Designing a minibinder against antibiotic biosynthesis monooxygenase

How does a small protein grip a surface where greasy side chains, charges and bare backbone lie side by side? Every polar group it covers gives up water and needs something in return. That is the problem posed by our target, antibiotic biosynthesis monooxygenase from Micrococcales. Nothing here is measured in an experiment; structures and binding effects alike are computed predictions.

The target: MTKVLYAEFTARPDTVDRVDELIRGLAEDVRREPGNEVFSVYREEADPLRFFVFEVYRDEQAFQDHITAAYGAVFNAELVTLIEEDASRLTWLTPVGDARLSQG

The starting binder, 79 residues long and our first working design: SEELEKMLDAMAEILFEALGKIVEDDPKAKKKNELLKEMFPNGDIKLKEKTVNLLAKGLTLIAEKENGEELSDYGKRFI

The two are predicted to dock like this:
Amino acid sequence: MTKVLYAEFTARPDTVDRVDELIRGLAEDVRREPGNEVFSVYREEADPLRFFVFEVYRDEQAFQDHITAAYGAVFNAELVTLIEEDASRLTWLTPVGDARLSQG
Amino acid sequence: SEELEKMLDAMAEILFEALGKIVEDDPKAKKKNELLKEMFPNGDIKLKEKTVNLLAKGLTLIAEKENGEELSDYGKRFI
């Protein structure tokens, strides 16, 4: 089953440029994962300190491969020193299904 | 306390060394690990604790996968 989630975190004014650099580097690595389908990074227009990442992985194994990658461990250990939260906040999503099919 | 900070410093050294061995064949991850080691906070015990905790969780996930074990829920907090 496809794994769909988004992550959110808030940089501090003094760390936002470093956070932007770090997440750009992670995105390059994650997009090379055979099982990653989407890794899209955004900053809120009204509050550019706020980051959002939308992620899609082919299946549970693809997600497990993603979270066990060593570059991810390095990234997350540094990120926690630069953001307001104790850790990035992950929200798991379920596609809204059959409503699309009824709109034909 | 000074004793807790010394313990966190010792734990961090062990964890950075372990992660360094895991990433030794990945030049980008190796460079990031060395930079993070140099940037490890000095004098900030709470930030040291957070960093050590995340490193340990990351290494735990890697070990669980290598052993064919079910991954812990703590690992699902990684981006």
């Amino acid at each position: 089953m496809t794994k769909v989630l988004y992550a959110e975190f808030t940089a501090r004014p003094d760390t936002v440029d470093r956070v932007d650099e770090l997440i750009r580097g992670l995105a390059e690595d994650v997009r090379r994962e055979p099982g990653n389908e989407v890794f899209s990074v955004y900053r809120e227009e009204a509050d550019p300190l706020r980051f959002f990442v939308f992620e899609v992985y082919r299946d549970e194994q693809a997600f497990q491969d993603h979270i066990t990658a060593a570059y991810g461990a390095v990234f997350n250990a540094e990120l926690v020193t630069l953001i307001e939260e104790d850790a990035s906040r992950l929200t798991w999503l379920t596609p809204v299904g059959d409503a699309r099919l009824s709109q034909g | 306390s000074e004793e807790l900070e010394k313990m966190l410093d010792a734990m961090a050294e062990i964890l950075f060394e372990a992660l360094g061995k895991i990433v030794e064949d990945d030049p980008k991850a190796k460079k990031k690990n060395e930079l993070l080691k140099e940037m490890f906070p000095n004098g900030d015990i709470k930030l040291k604790e957070k960093t050590v905790n995340l490193l340990a969780k990351g290494l735990t996930l890697i070990a669980e996968k290598e052993n064919g074990e079910e991954l812990s829920d703590y690992g699902k907090r990684f981006i």

All mutations are in the binder, and target residues are labelled as such.

How would binding to the target shift if the binder took on F78V? F78 sits in the C-terminal tail, with unknown contacts, since the starting binder cannot be reliably placed.

Prediction: It would likely weaken. Placement stays uncertain, so no contact explains why the smaller, branched valine fares worse. We keep F78.

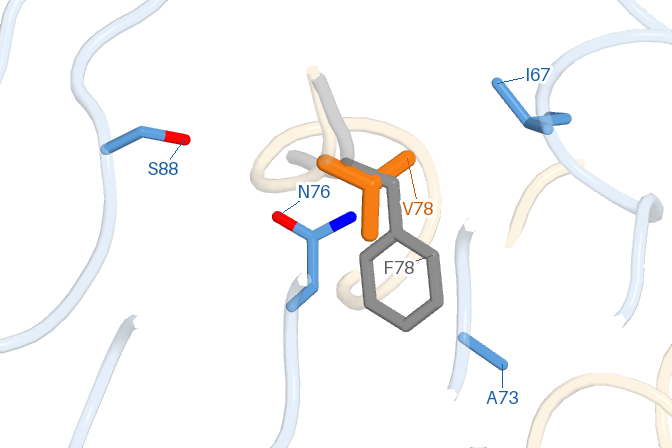
F78V near target I67, A73, N76 and S88, with the old side chain gray, the new one orange and target residues blue. These views use one predicted model apiece and draw its polar contacts as dashes; some don't hold up in repeat predictions, and the text doesn't count them.

Does I79N compromise recognition of the target? This turns the terminal isoleucine, its partners also unknown, into a polar amide.

Prediction: Yes, recognition is compromised. There is still no dependable pose, though the tail may need a hydrophobic end. I79 stays.

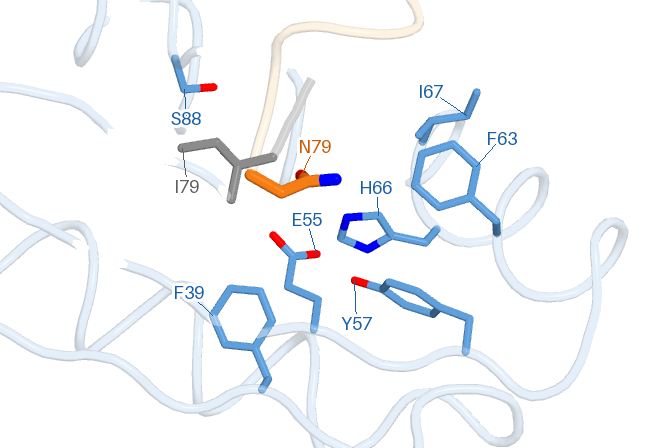
I79N near target F39, E55, H66 and S88.

Is binding lost with A29R, K50T and I79F together? They alter helix 2, helix 3 and the tail, none with established contacts.

Prediction: Yes, binding declines. With three mutations and no trustworthy placement, we cannot assign blame, and we keep none.

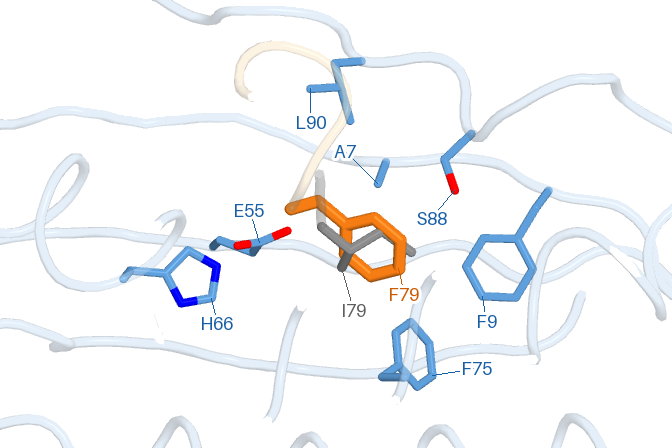
I79F near target A7, F9, H66 and F75.

Does L54M help or hurt? It replaces a branched leucine in helix 3, contacts unknown, with a longer, more flexible side chain.

Prediction: It helps. The binder now takes a defined position, with M54 against target N76, A77 and V80. Methionine probably molds to this helical surface better than leucine does. M54 joins the working design.

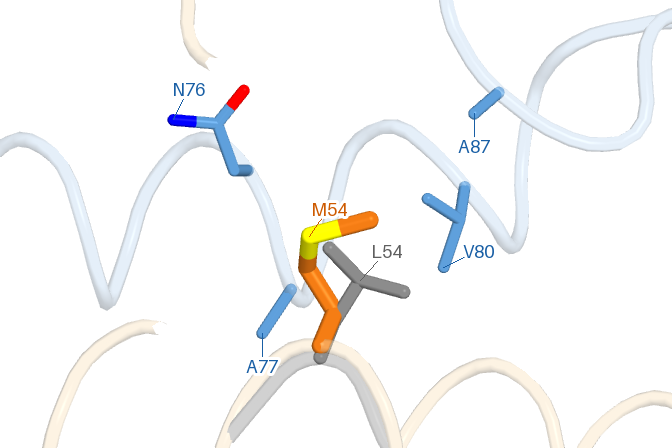
L54M beside target N76, A77, V80 and A87.

How would binding shift if the binder took on R77D? The arginine, in helix 4, only grazes target S88 and L90.

Prediction: It would probably strengthen. D77 rests on target A87 and makes a backbone hydrogen bond to target S88. Binder I79 gains packing with target V53 and a backbone hydrogen bond to target N76, while binder A29 meets target Y71. A short polar residue may let the tail settle closer. We carry D77 forward.

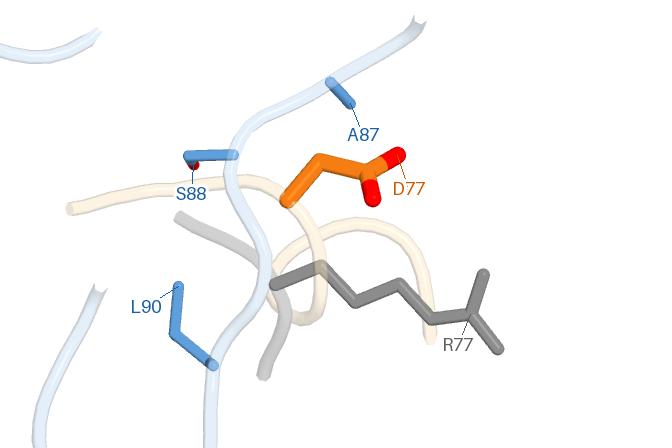
R77D beside target A87, S88 and L90.

Does the combination of N33R, L71A and K76Y compromise recognition? N33 in helix 2 brushes target V74, loop residue L71 lies against target Q64, I67 and T68, and K76 in helix 4 just reaches target L90.

Prediction: Yes, recognition suffers. R33 remains marginal, and A71 only skims target Q64 and I67. Y76 finds target F63 and W92, and other packing appears, but binder A29 leaves target Y71. Losing the leucine's bulk may outweigh the gains, although this variant cannot isolate the cause. We discard all three.

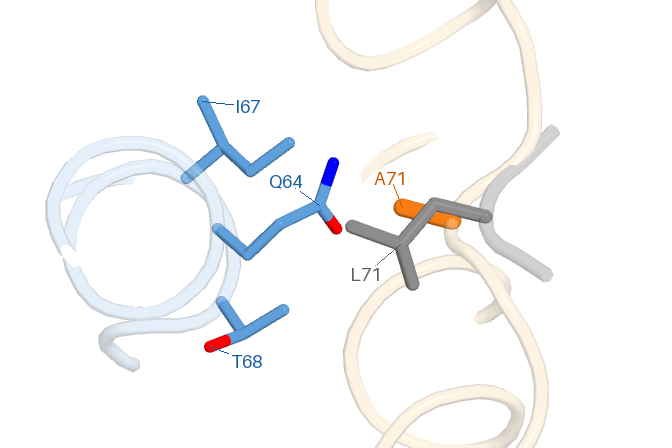
L71A beside target Q64, I67 and T68.

Is binding lost with F78Y? In the working design, the phenylalanine ring lies on target I67 and N76.

Prediction: No, it is roughly preserved. Y78 contacts target A73 and N76, and binder K50 gains hydrogen bonds to the target backbone, without a net benefit. Given the earlier valine result, the ring may be what matters, with the hydroxyl adding little. F78 remains.

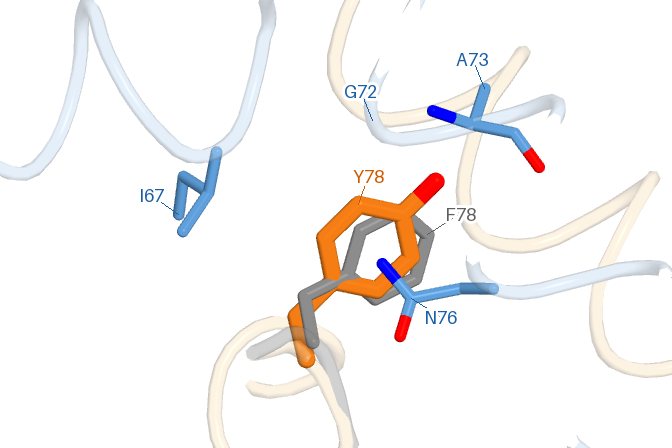
F78Y beside target I67, G72, A73 and N76.

Does L61P help or hurt? L61, in helix 3, makes only glancing contact with target I67 and T68.

Prediction: It hurts badly. The binder no longer has a reliable pose. Proline lacks the amide hydrogen a helix needs, so it probably distorts the helix that presents M54. We retain L61.

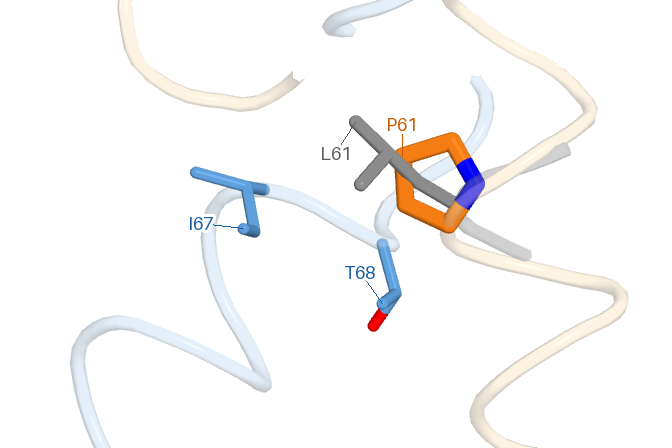
L61P beside target I67 and T68.

How would binding shift with I22E? This helix 1 isoleucine scarcely reaches target A70.

Prediction: It would probably strengthen. E22 is just as peripheral, but binder L36 now meets target V74, and binder I79 meets target L26. The glutamate's own contacts do not explain the gain; perhaps a charge suits this edge of the interface. E22 enters the working design.

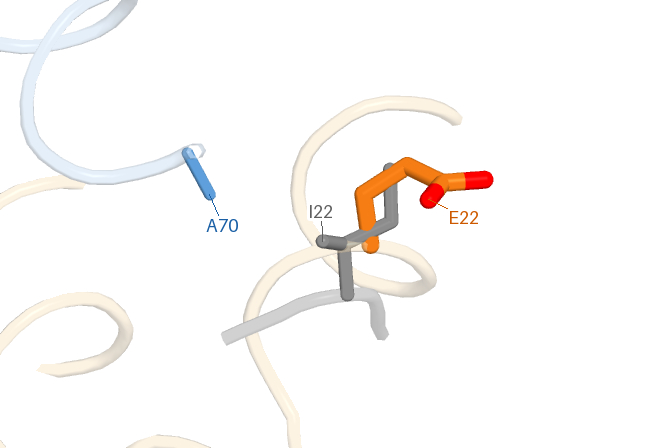
I22E beside target A70.

Does G43L compromise recognition? G43 lies in the loop between helices 2 and 3 and has no lasting contact with the target.

Prediction: Yes, severely. The binder's placement becomes uncertain. Glycine allows backbone angles that leucine resists, so the turn probably needs it to position the helices. G43 stays.

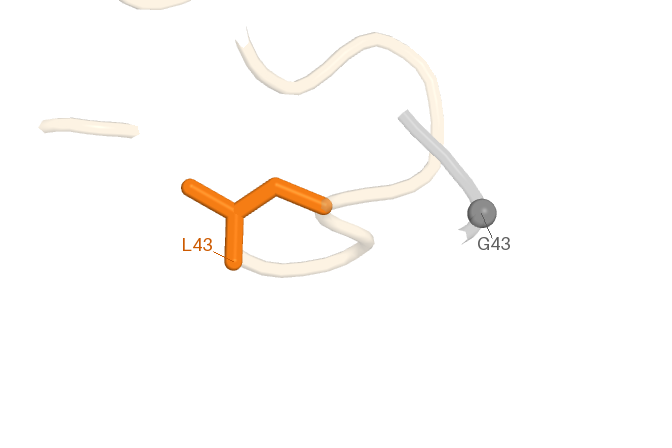
G43L laid onto the earlier design's pose, with no target residue close enough to draw.

Is binding lost with D77L? The aspartate sits against target A87, with its backbone hydrogen bond to target S88.

Prediction: Yes, binding declines sharply. L77 merely brushes target N76 and S88, and the hydrogen bond disappears. Helix 1 contacts rearrange, and binder K28 loses its salt bridge with target E28. Since arginine and leucine both trail aspartate, a small polar or acidic residue seems to seat this segment best. We keep D77.

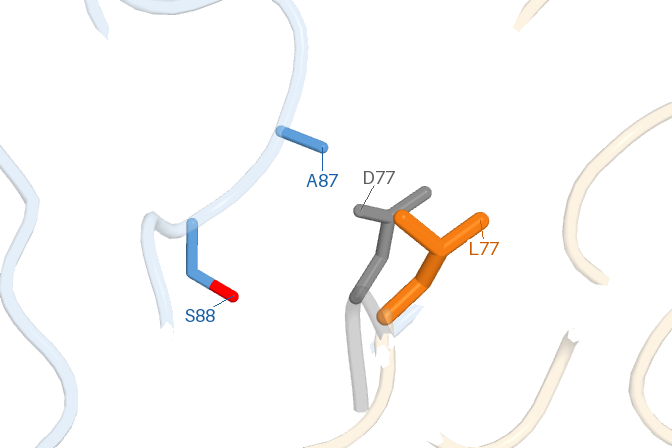
D77L beside target A87 and S88.

Does L71S help or hurt? The loop leucine covering target Q64, I67 and T68 now changes alone.

Prediction: It hurts greatly. No dependable pose survives. Small, polar serine presumably cannot replace that hydrophobic cover, which also fits the decline of the variant containing L71A. L71 stays.

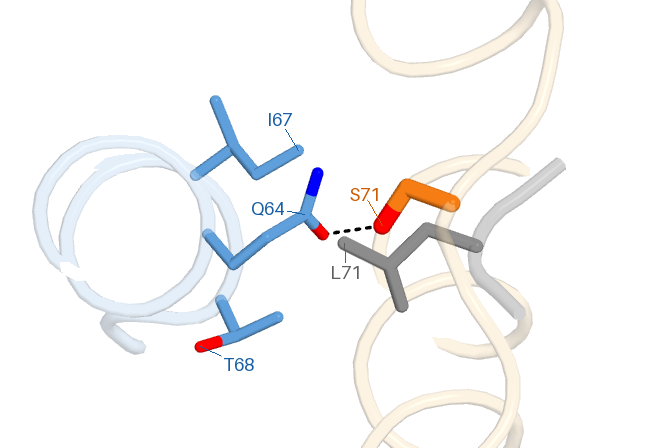
L71S beside target Q64, I67 and T68.

How would binding shift if the binder took on K65H? This helix 3 lysine forms a salt bridge with target D65 and leans on target T68.

Prediction: It would likely weaken a great deal. The binder cannot be placed with confidence. Histidine is shorter and mostly uncharged, so it probably cannot sustain the ion pair. We retain K65.

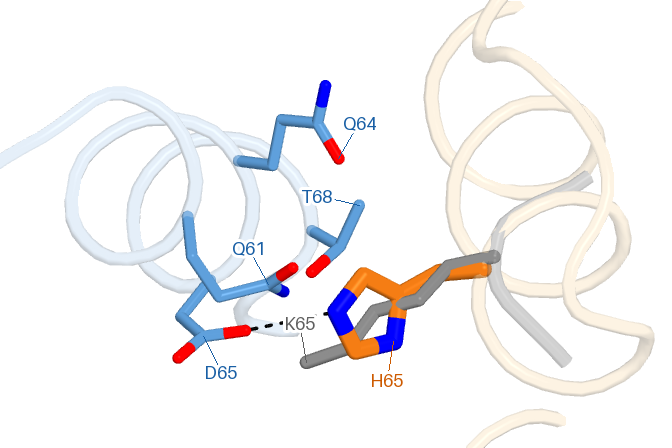
K65H beside target Q61, Q64, D65 and T68.

Does L35E compromise recognition? L35, in helix 2, has no consistent partner on the target.

Prediction: No, recognition improves. E35 forms a salt bridge with target R18, and binder K28 gains a hydrogen bond to the backbone of target G25. There are costs: binder K32 gives up its salt bridge with target D29 and approaches the like-charged target R18, and some packing is lost. The new polar pairings apparently outweigh these. We adopt E35.

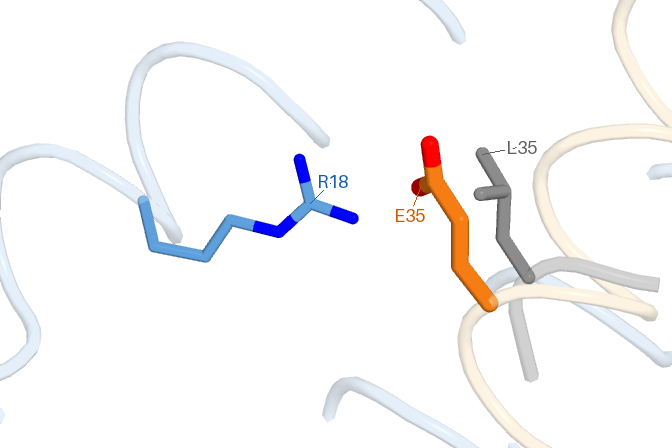
L35E beside target R18.

Is binding lost with L55I, K65L and F78P together? L55 in helix 3 contacts target A77, K65 pairs with target D65 and hydrogen bonds to target T68, and F78 now lies on target A73 and N76.

Prediction: Yes, binding declines steeply. The pose is no longer reliable. Earlier variants make the lost charge and the lost ring plausible causes, but their shares cannot be separated from that of L55I. None is kept.

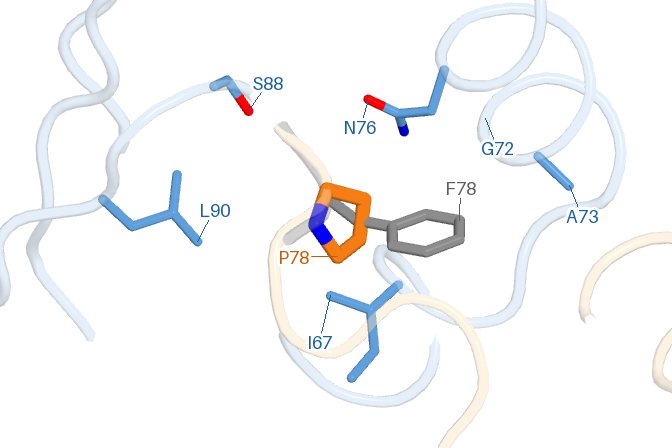
F78P near target I67, G72, A73 and N76.

Does combining L19M, L47T and K76M help or hurt? L19 in helix 1 touches target A73 and V74, L47 in helix 3 touches target T81, and K76 only grazes target L90.

Prediction: It helps. M19 and T47 keep the same partners, while M76 settles against target L90 and W92. Binder K50 gains hydrogen bonds to the backbone of target V80, I83 and E85, though binder K28 loses its salt bridge with target E28. Methionine plausibly suits the greasy strand surface better than lysine, but no single mutation can claim the credit. All three are carried forward.

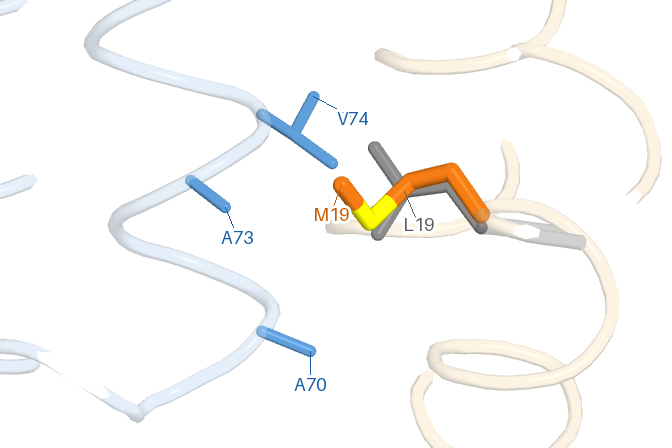
L19M beside target A70, A73 and V74.

The best design of the series therefore carries L19M, I22E, L35E, L47T, L54M, K76M and R77D, and is predicted to bind far better than the start.

Its sequence: SEELEKMLDAMAEILFEAMGKEVEDDPKAKKKNEELKEMFPNGDIKTKEKTVNMLAKGLTLIAEKENGEELSDYGMDFI

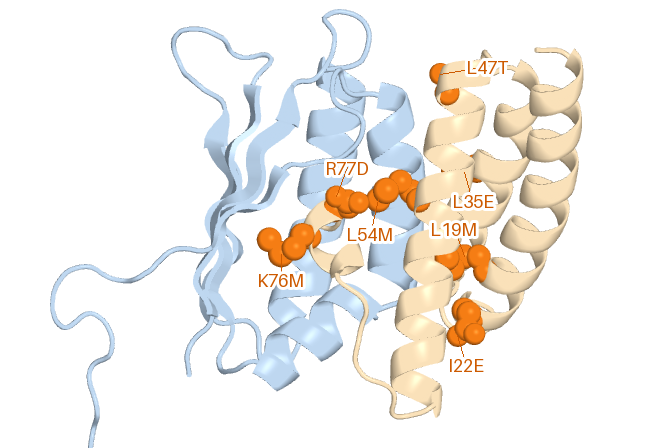
The final complex, with the target pale blue, the binder pale orange and side chains that differ from the start as orange spheres.

So what does this target want? The predictions favor a hydrophobic tail, with binder I79 among target A7, F9, L26, F39, V53, F75 and L79, preceded by an aromatic ring at binder position 78 and aspartate at 77. They favor flexible methionine at binder position 54 against target N76, A77 and V80, and leucine at 71 over target I67. Methionine at binder position 76 looks useful, though it is tested only alongside other mutations.

Around this packing, the predictions favor matched polar groups: binder K65 facing target D65, binder E35 near target R18, and binder K50 reaching the target backbone, with glutamate at peripheral binder position 22. They disfavor shrinking binder residues 71 or 78, making 79 polar, putting leucine or arginine at 77, or removing the charge at 65. They also warn against proline within helix 3 and against replacing the loop glycine at 43 with something bulky, since residues that hardly meet the target may still hold the interface in shape.